# Tuning a minibinder against a cupin domain protein

The target is a cupin domain-containing protein from Methanomicrobiales, possibly a single domain of it: MMNRKDTPDESEQEIVHFPDFQVDTQDTPWYQHPEWDGVFLKDLVGGKDTGGRFSYHLVRVWKDCRITDHDHATQWEWNRVIGGKGVFTFGDAEIPLVPGQTFVTPPGVPHGVRVDHSDLTLLAMFVPALV

The starting design is a 68-residue minibinder: QKKMTEEEIEEVVERAEALIEAHAENKTKEFRILRRALKKLKDTDPDDEEKYNFAANFLQQALKKAQQ

The two are predicted to dock like this:
């Protein structure tokens, strides 16, 4: 009997289906964000796949790490929490992050994420593409 | 990311520890990242296989960067 390992792996089984082909993203590496220690991205759909129209990523934030307040001058950002817990900062507001919650950030709006107790995993989409 | 065997993980940890000890005064970004990666792996429950393998793979990447 499996103990705490019954929860599906948040990141290892993602298949991206296009009308005429599919991409198994297990072959796509995780990489650390260049500015934030303990923040990692995996490109599920890159800008090259969409002609720059959007990109789509897994984001992992390690416990006790954070995405500091920042904005994106041109991109809308959509985020969904798929694992863990954290806090989303949005101007002066702090919003708890729990699995299933979705957040949208318009261009130019400062926002950040911190985690205190467990690693956090997000799905993030950028319009236009981040990379 | 590839699933690393227990033996591969042990080797990466030993090499990371040796490199950090040999360069205890190194404060560059590469060594900061290496130290964080090693600490994270050590603080991760080996029974949480996905998270453990994630941390091990990143430690291996950080080790390669620090050796350059």
């Amino acid at each position: 009997m499996m103990n705490r390992k019954d929860t599906p792996d948040e990141s290892e089984q993602e298949i991206v289906h296009f009308p005429d082909f599919q991409v198994d993203t297990q072959d796509t590496p995780w990489y650390q964000h260049p500015e934030w220690d303990g923040v990692f991205l995996k490109d599920l759909v890159g800008g090259k796949d969409t002609g720059g129209r959007f990109s789509y990523h897994l984001v992992r934030v390690w416990k006790d790490c954070r995405i500091t307040d920042h904005d994106h001058a041109t991109q809308w950002e959509w985020n969904r929490v798929i694992g863990g817990k954290g806090v989303f900062t949005f101007g002066d507001a702090e919003i708890p992050l729990v699995p299933g919650q979705t957040f949208v950030t318009p261009p130019g709006v400062p926002h950040g994420v911190r985690v205190d107790h467990s690693d956090l995993t997000l799905l993030a989409m950028f319009v236009p593409a981040l990379v | 990311q590839k699933k690393m065997t227990e033996e591969e993980i042990e080797e990466v940890v030993e090499r990371a520890e040796a490199l950090i000890e040999a360069h205890a005064e190194n404060k560059t970004k590469e060594f900061r990242i290496l130290r964080r990666a090693l600490k994270k792996l050590k603080d991760t429950d080996p029974d949480d296989e996905e998270k453990y393998n994630f941390a091990a793979n990143f430690l291996q990447q950080a080790l390669k960067k620090a050796q350059q």

The site includes the target's loop from P29 to G38, strand residues F40, R60 and C65, and loop residues W62 and D119. At the start, binder helix 2 presents R32, R36 and K40 toward target D37, W62 and D119. Helix 3 pairs E50 with target R60 and sets F54 and F58 among the target's aromatic W30, F40 and W62.

All structures and outcomes here are computed predictions, not laboratory measurements. Each mutant carries one change to the binder and is compared with the parent, the best design so far.

## 1. R36->L

Binder R36, on helix 2, rests against target D37 and W62. What happens when it becomes leucine?

Result: The mutant scores above the parent, and L36 is carried forward. Leucine touches the same target residues, while binder Q1 loses its backbone hydrogen bond to target Q26 and its packing on W30. The arginine makes no salt bridge here, so a compact hydrophobic side chain probably serves better beside the tryptophan.

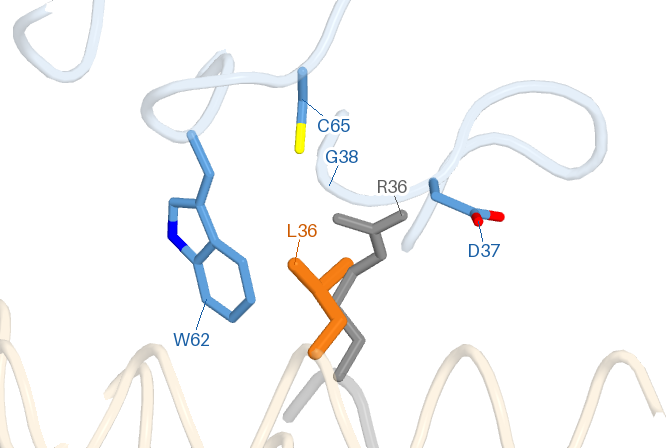
R36->L near target D37, W62 and C65, with the old side chain gray, the new one orange and target residues blue. The close-ups each come from a single predicted structure, whose polar contacts are dashed; the text follows the consensus of the predictions, so the two can differ.

## 2. K40->R

Binder K40, a turn further along helix 2, lies on target W62 and forms a salt bridge with D119. How does arginine compare?

Result: It scores below the parent. R40 keeps both the packing and the salt bridge, so the contacts do not explain the drop.

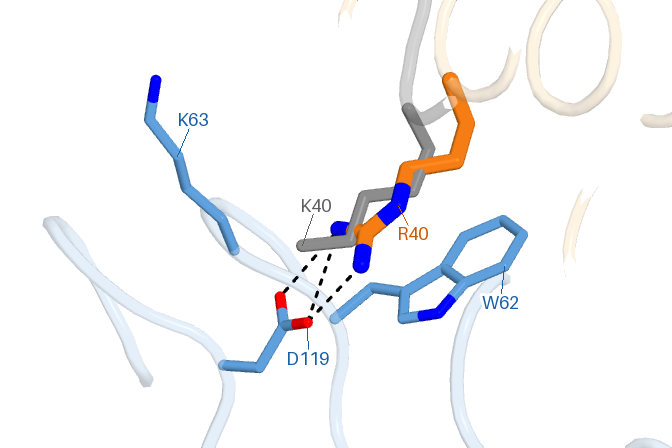
K40->R beside target W62, K63 and D119.

## 3. K51->Y

On helix 3, binder K51 only grazes target T7. What does a tyrosine do in its place?

Result: The score falls below the parent's. No reliable pose emerges for the mutant, so any reason is tentative, but a bulky ring may fit poorly at this edge of the site.

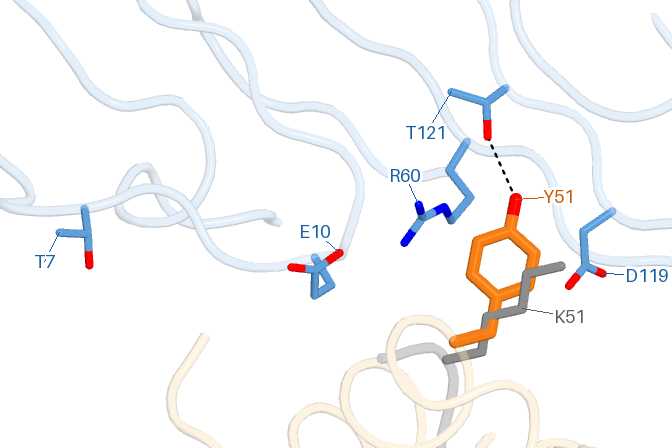
K51->Y with target T7, E10, R60 and D119.

## 4. E50->P

Binder E50, early in helix 3, forms a salt bridge with target R60. How does proline fare here?

Result: This mutant scores below the parent. P50 just brushes target D9, and the salt bridge is gone. Losing the charge pair is a likely cause, although proline's constraint on the backbone could also contribute.

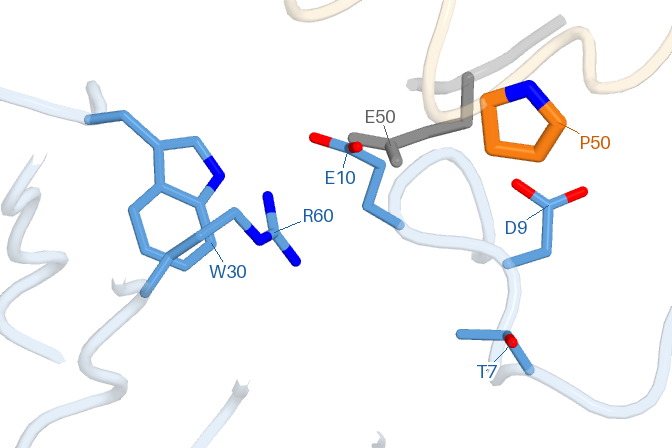
E50->P among target D9, E10, W30 and R60.

## 5. Q1->Y

In the parent, the binder's N-terminal Q1 makes only glancing contact with target W30. What follows from a change to tyrosine?

Result: Tyrosine scores below the parent, even though Y1 does settle against target W30. The contacts leave this unexplained: added packing need not improve a design.

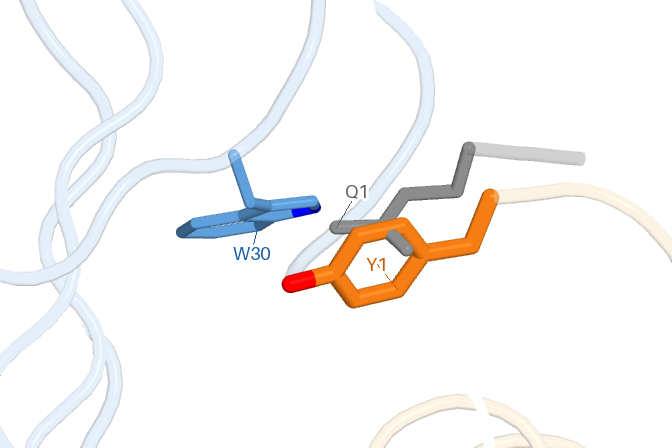
Q1->Y next to target W30.

## 6. K51->D

The parent still has K51, with its faint contact to target T7. What is the effect of reversing the charge with aspartate?

Result: The mutant scores above the parent and replaces it, so the design now carries L36 and D51. The aspartate forms a salt bridge with target R60, which apparently outweighs its closeness to the like-charged target D119. Tyrosine also removes the positive charge yet scores below lysine, suggesting that the replacement matters too.

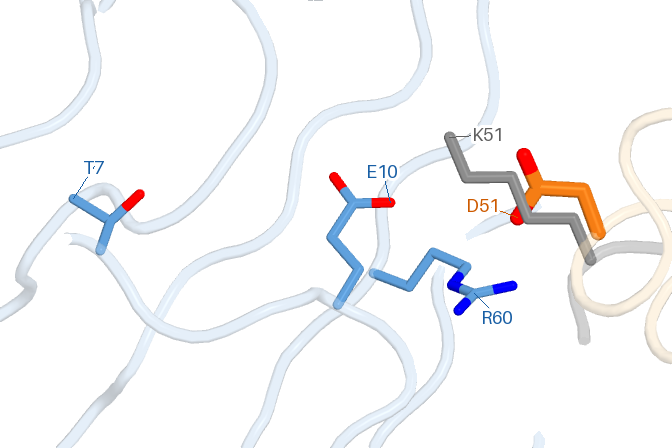
K51->D with target T7, E10 and R60.

## 7. R32->N

Binder R32 reaches from helix 2 to form a salt bridge with target D37. Where does an asparagine mutant rank?

Result: It scores far below the parent, and its placement on the target is uncertain. Asparagine is short and neutral, so it probably cannot replace the arginine's hold on the target loop.

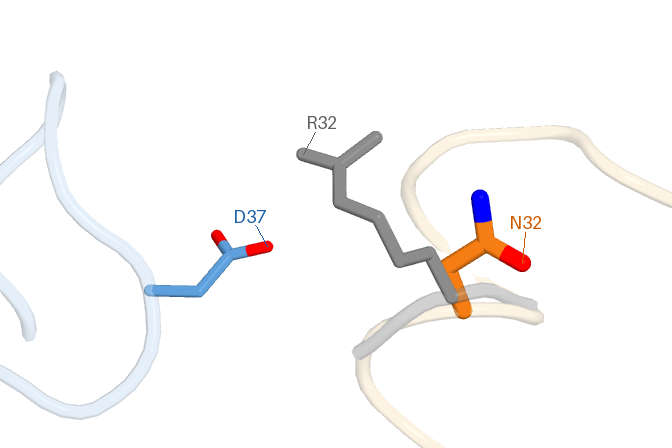
R32->N opposite target D37.

## 8. K40->T

Binder K40 lays its hydrocarbon stem on target W62 and pairs its charged tip with D119. What happens with threonine?

Result: The score drops far below the parent's, and no dependable pose is predicted. Threonine lacks both the reach and the charge of lysine, and its branching near the backbone is less suited to a helix. Any of these could contribute.

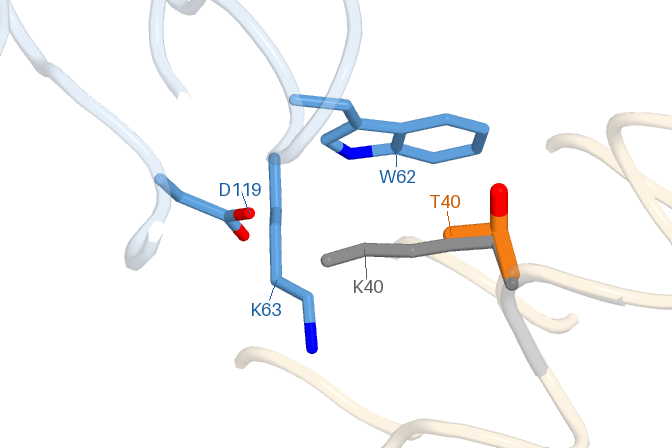
K40->T, laid onto the parent's pose, with target W62, K63 and D119.

## 9. I33->R

Binder I33, on helix 2, leans against target D37. How does the design respond to arginine here?

Result: This mutant scores far above the parent, and R33 joins L36 and D51 in the new parent. The arginine forms a salt bridge with target D37, lies against Q32 and D37, and hydrogen-bonds to the backbone of H33 and P34. Its guanidinium group seems well matched to a loop offering both an acid and backbone carbonyls, which isoleucine cannot bond to.

Elsewhere, binder L36 gains contact with target C65, binder A37 with target W62, and binder F58 with target W30. Binder K29 gives up its hydrogen bond to the backbone of target P34.

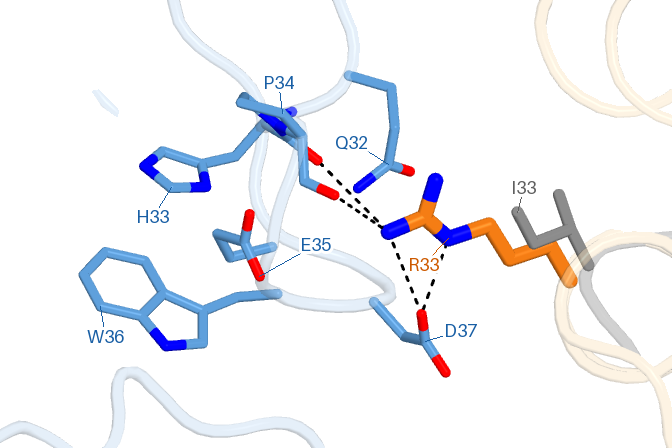
I33->R alongside target residues Q32 through D37.

## 10. K40->M

In the new parent, binder K40 still contacts target W62 and pairs with D119. How does methionine, similar in length but uncharged, perform?

Result: Methionine scores far below the parent, with no trustworthy pose. Unlike threonine, it is long and comfortable in a helix, so the two mutants together point to the missing positive charge as the likely problem.

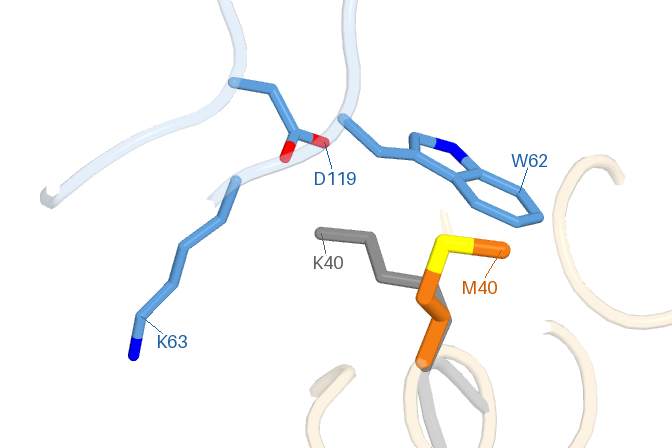
K40->M, superimposed on the parent's pose, near target W62, K63 and D119.

## 11. D51->Q

Binder D51 forms a salt bridge with target R60. What comes of changing it to neutral glutamine?

Result: The mutant scores about level with the parent, which keeps D51. Q51 only skims target R60 and D119, but binder E50 regains a salt bridge with target R60 that the parent lacks. The neighboring acid plausibly compensates, so either position may be able to supply the charge.

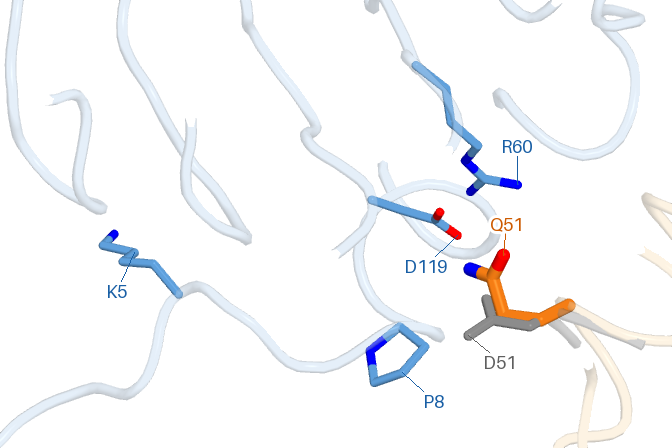
D51->Q with target K5, P8, R60 and D119.

## 12. F54->I

Binder F54, on helix 3, nestles among target W30, F40, R60 and W62. What does isoleucine, another hydrophobic residue, do here?

Result: It lands far below the parent. I54 retains only the contact with target W30, and binder A37 loses touch with target W62. The broad, flat ring probably spans this patch in a way that a smaller, branched side chain cannot.

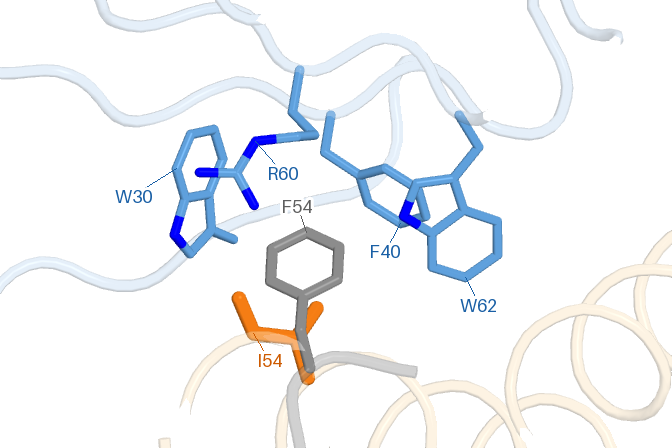
F54->I amid target W30, F40, R60 and W62.

## 13. A55->M

Binder A55, the next residue on helix 3, scarcely reaches target W62. How does the longer methionine compare?

Result: The mutant scores far below the parent and cannot be placed with confidence. One possible reason is crowding, since a long side chain may intrude where other binder residues gather around target W62.

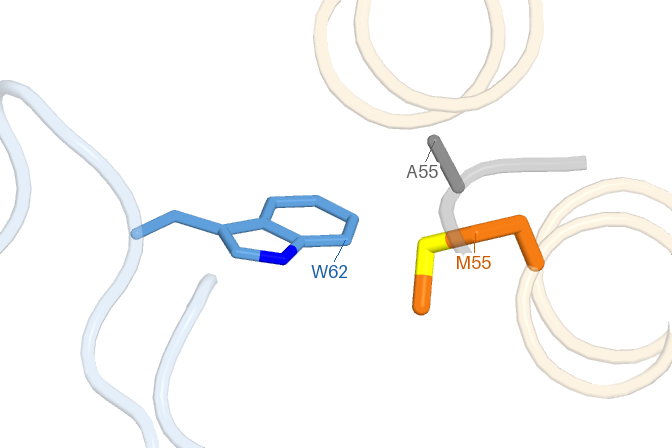
A55->M beside target W62.

## 14. D47->E

Binder D47 sits in the loop before helix 3 and has no consistent contact with the target. What happens when it becomes glutamate?

Result: The score is essentially unchanged, and D47 stays. E47 finds no lasting partner on the target either, which fits a conservative change outside the main interface.

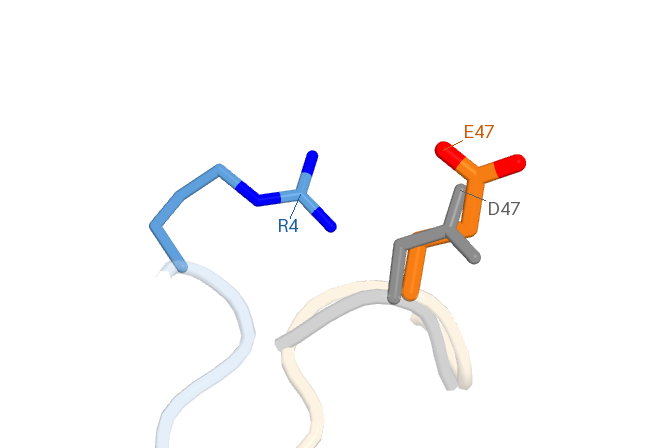
D47->E shown with target R4.

## 15. F58->Q

Binder F58, a turn beyond F54, touches target W30, Y31, Q32, F40 and W62. Where does glutamine leave the design?

Result: It scores far below the parent, and the prediction gives no firm pose. A flexible polar amide is probably a poor substitute for a phenyl ring against this largely aromatic surface.

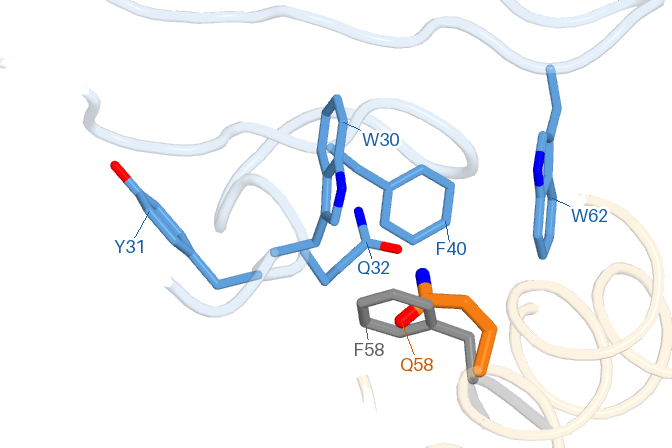
F58->Q, laid onto the parent's pose, with target W30, Y31, Q32, F40 and W62.

## 16. K40->R

Binder K40 keeps its contacts with target W62 and D119, but the parent has acquired D51 and R33 since mutant 2. How does arginine fare in this background?

Result: This time it scores on a par with the parent, and K40 is retained. R40 preserves the packing and the salt bridge, though it comes near the like-charged target R60, and binder A37 loses its contact with target W62. The contacts do not show why the backgrounds differ. In both, arginine avoids the large drop seen with a neutral residue, which supports a need for positive charge.

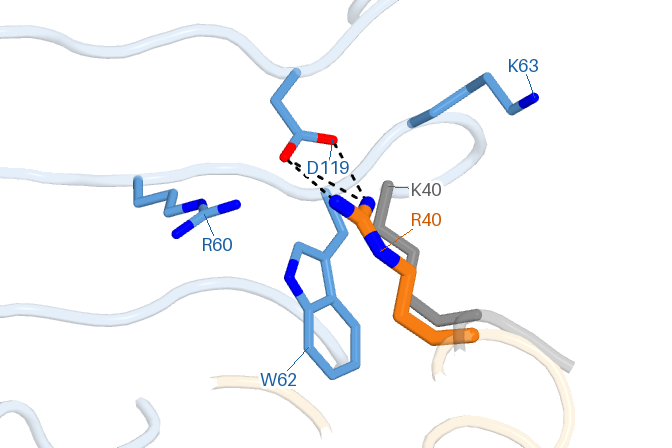
K40->R with target R60, W62, K63 and D119.

## 17. R32->Y

Binder R32 now shares its salt-bridge partner, target D37, with binder R33. What is the effect of tyrosine at position 32?

Result: The mutant comes in far below the parent. Y32 rests against target D37 but cannot form a salt bridge. Taken with the asparagine mutant, this suggests that the charge at position 32 matters even with an arginine next door.

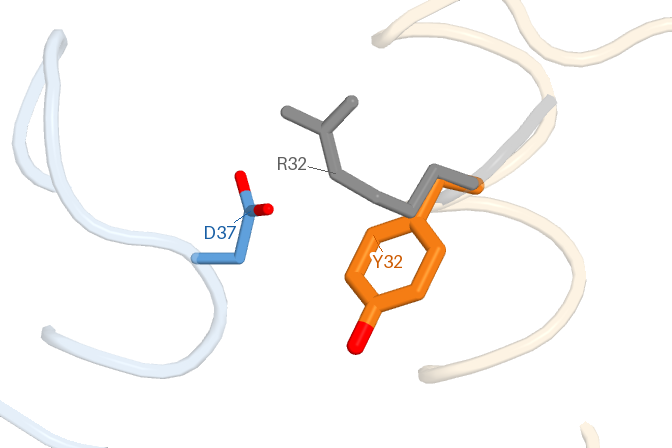
R32->Y next to target D37.

## 18. D48->F

Binder D48, in the loop leading into helix 3, makes no persistent contact with the target. What does phenylalanine do there?

Result: It scores far below the parent, without a reliable pose. Interface contacts offer no explanation. An aspartate just before a helix often caps its N-terminus, so the change may disturb the binder's own structure.

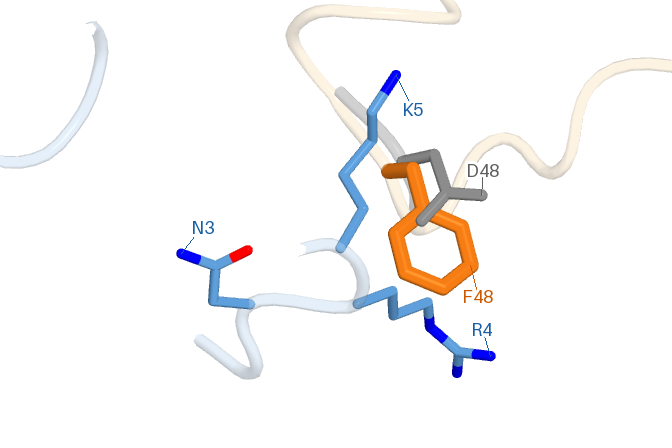
D48->F, superimposed on the parent's pose, with target N3, R4 and K5.

## The final design and what this target wants

The best design combines R36->L, K51->D and I33->R. It scores far above the start, and its interface is predicted with confidence.

Its sequence is: QKKMTEEEIEEVVERAEALIEAHAENKTKEFRRLRLALKKLKDTDPDDEEDYNFAANFLQQALKKAQQ

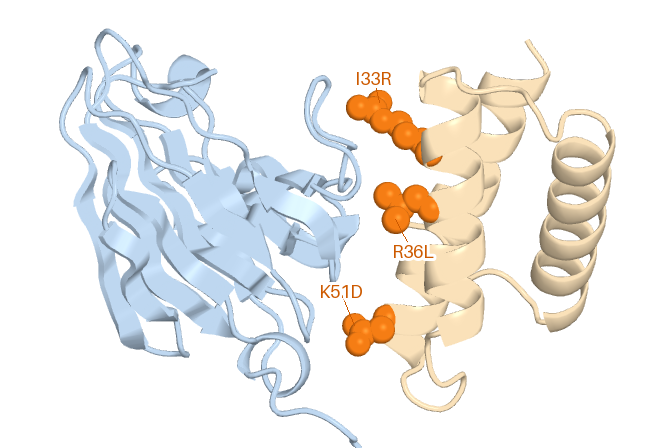
The whole final complex, with the target pale blue, the binder pale orange and the side chains that differ from the start as orange spheres.

The predictions favor an aromatic center flanked by charge pairs. Binder F54 and F58 cover target W30, F40 and W62 with their rings. From helix 2, hydrophobic L36 and small A37 add packing on target W62, and nearby position 55 does much better with alanine than with methionine.

Around that center, the predictions favor positive side chains on binder helix 2. Arginines at 32 and 33 pair with target D37, the latter also bonding to the target loop's backbone. Position 40 needs a long, positive side chain to lie across target W62 and reach D119, with lysine matching or beating arginine. On helix 3, an acid at 50 or 51 serves target R60.

The changes to avoid, by these predictions, are neutral residues at binder positions 32 and 40, loss of the ring at 54 or 58, added bulk at 55, proline at 50, and tyrosine at 1 or 51. In the binder's connecting loop, position 47 tolerates glutamate, while D48 is best kept even though it has no steady partner on the target.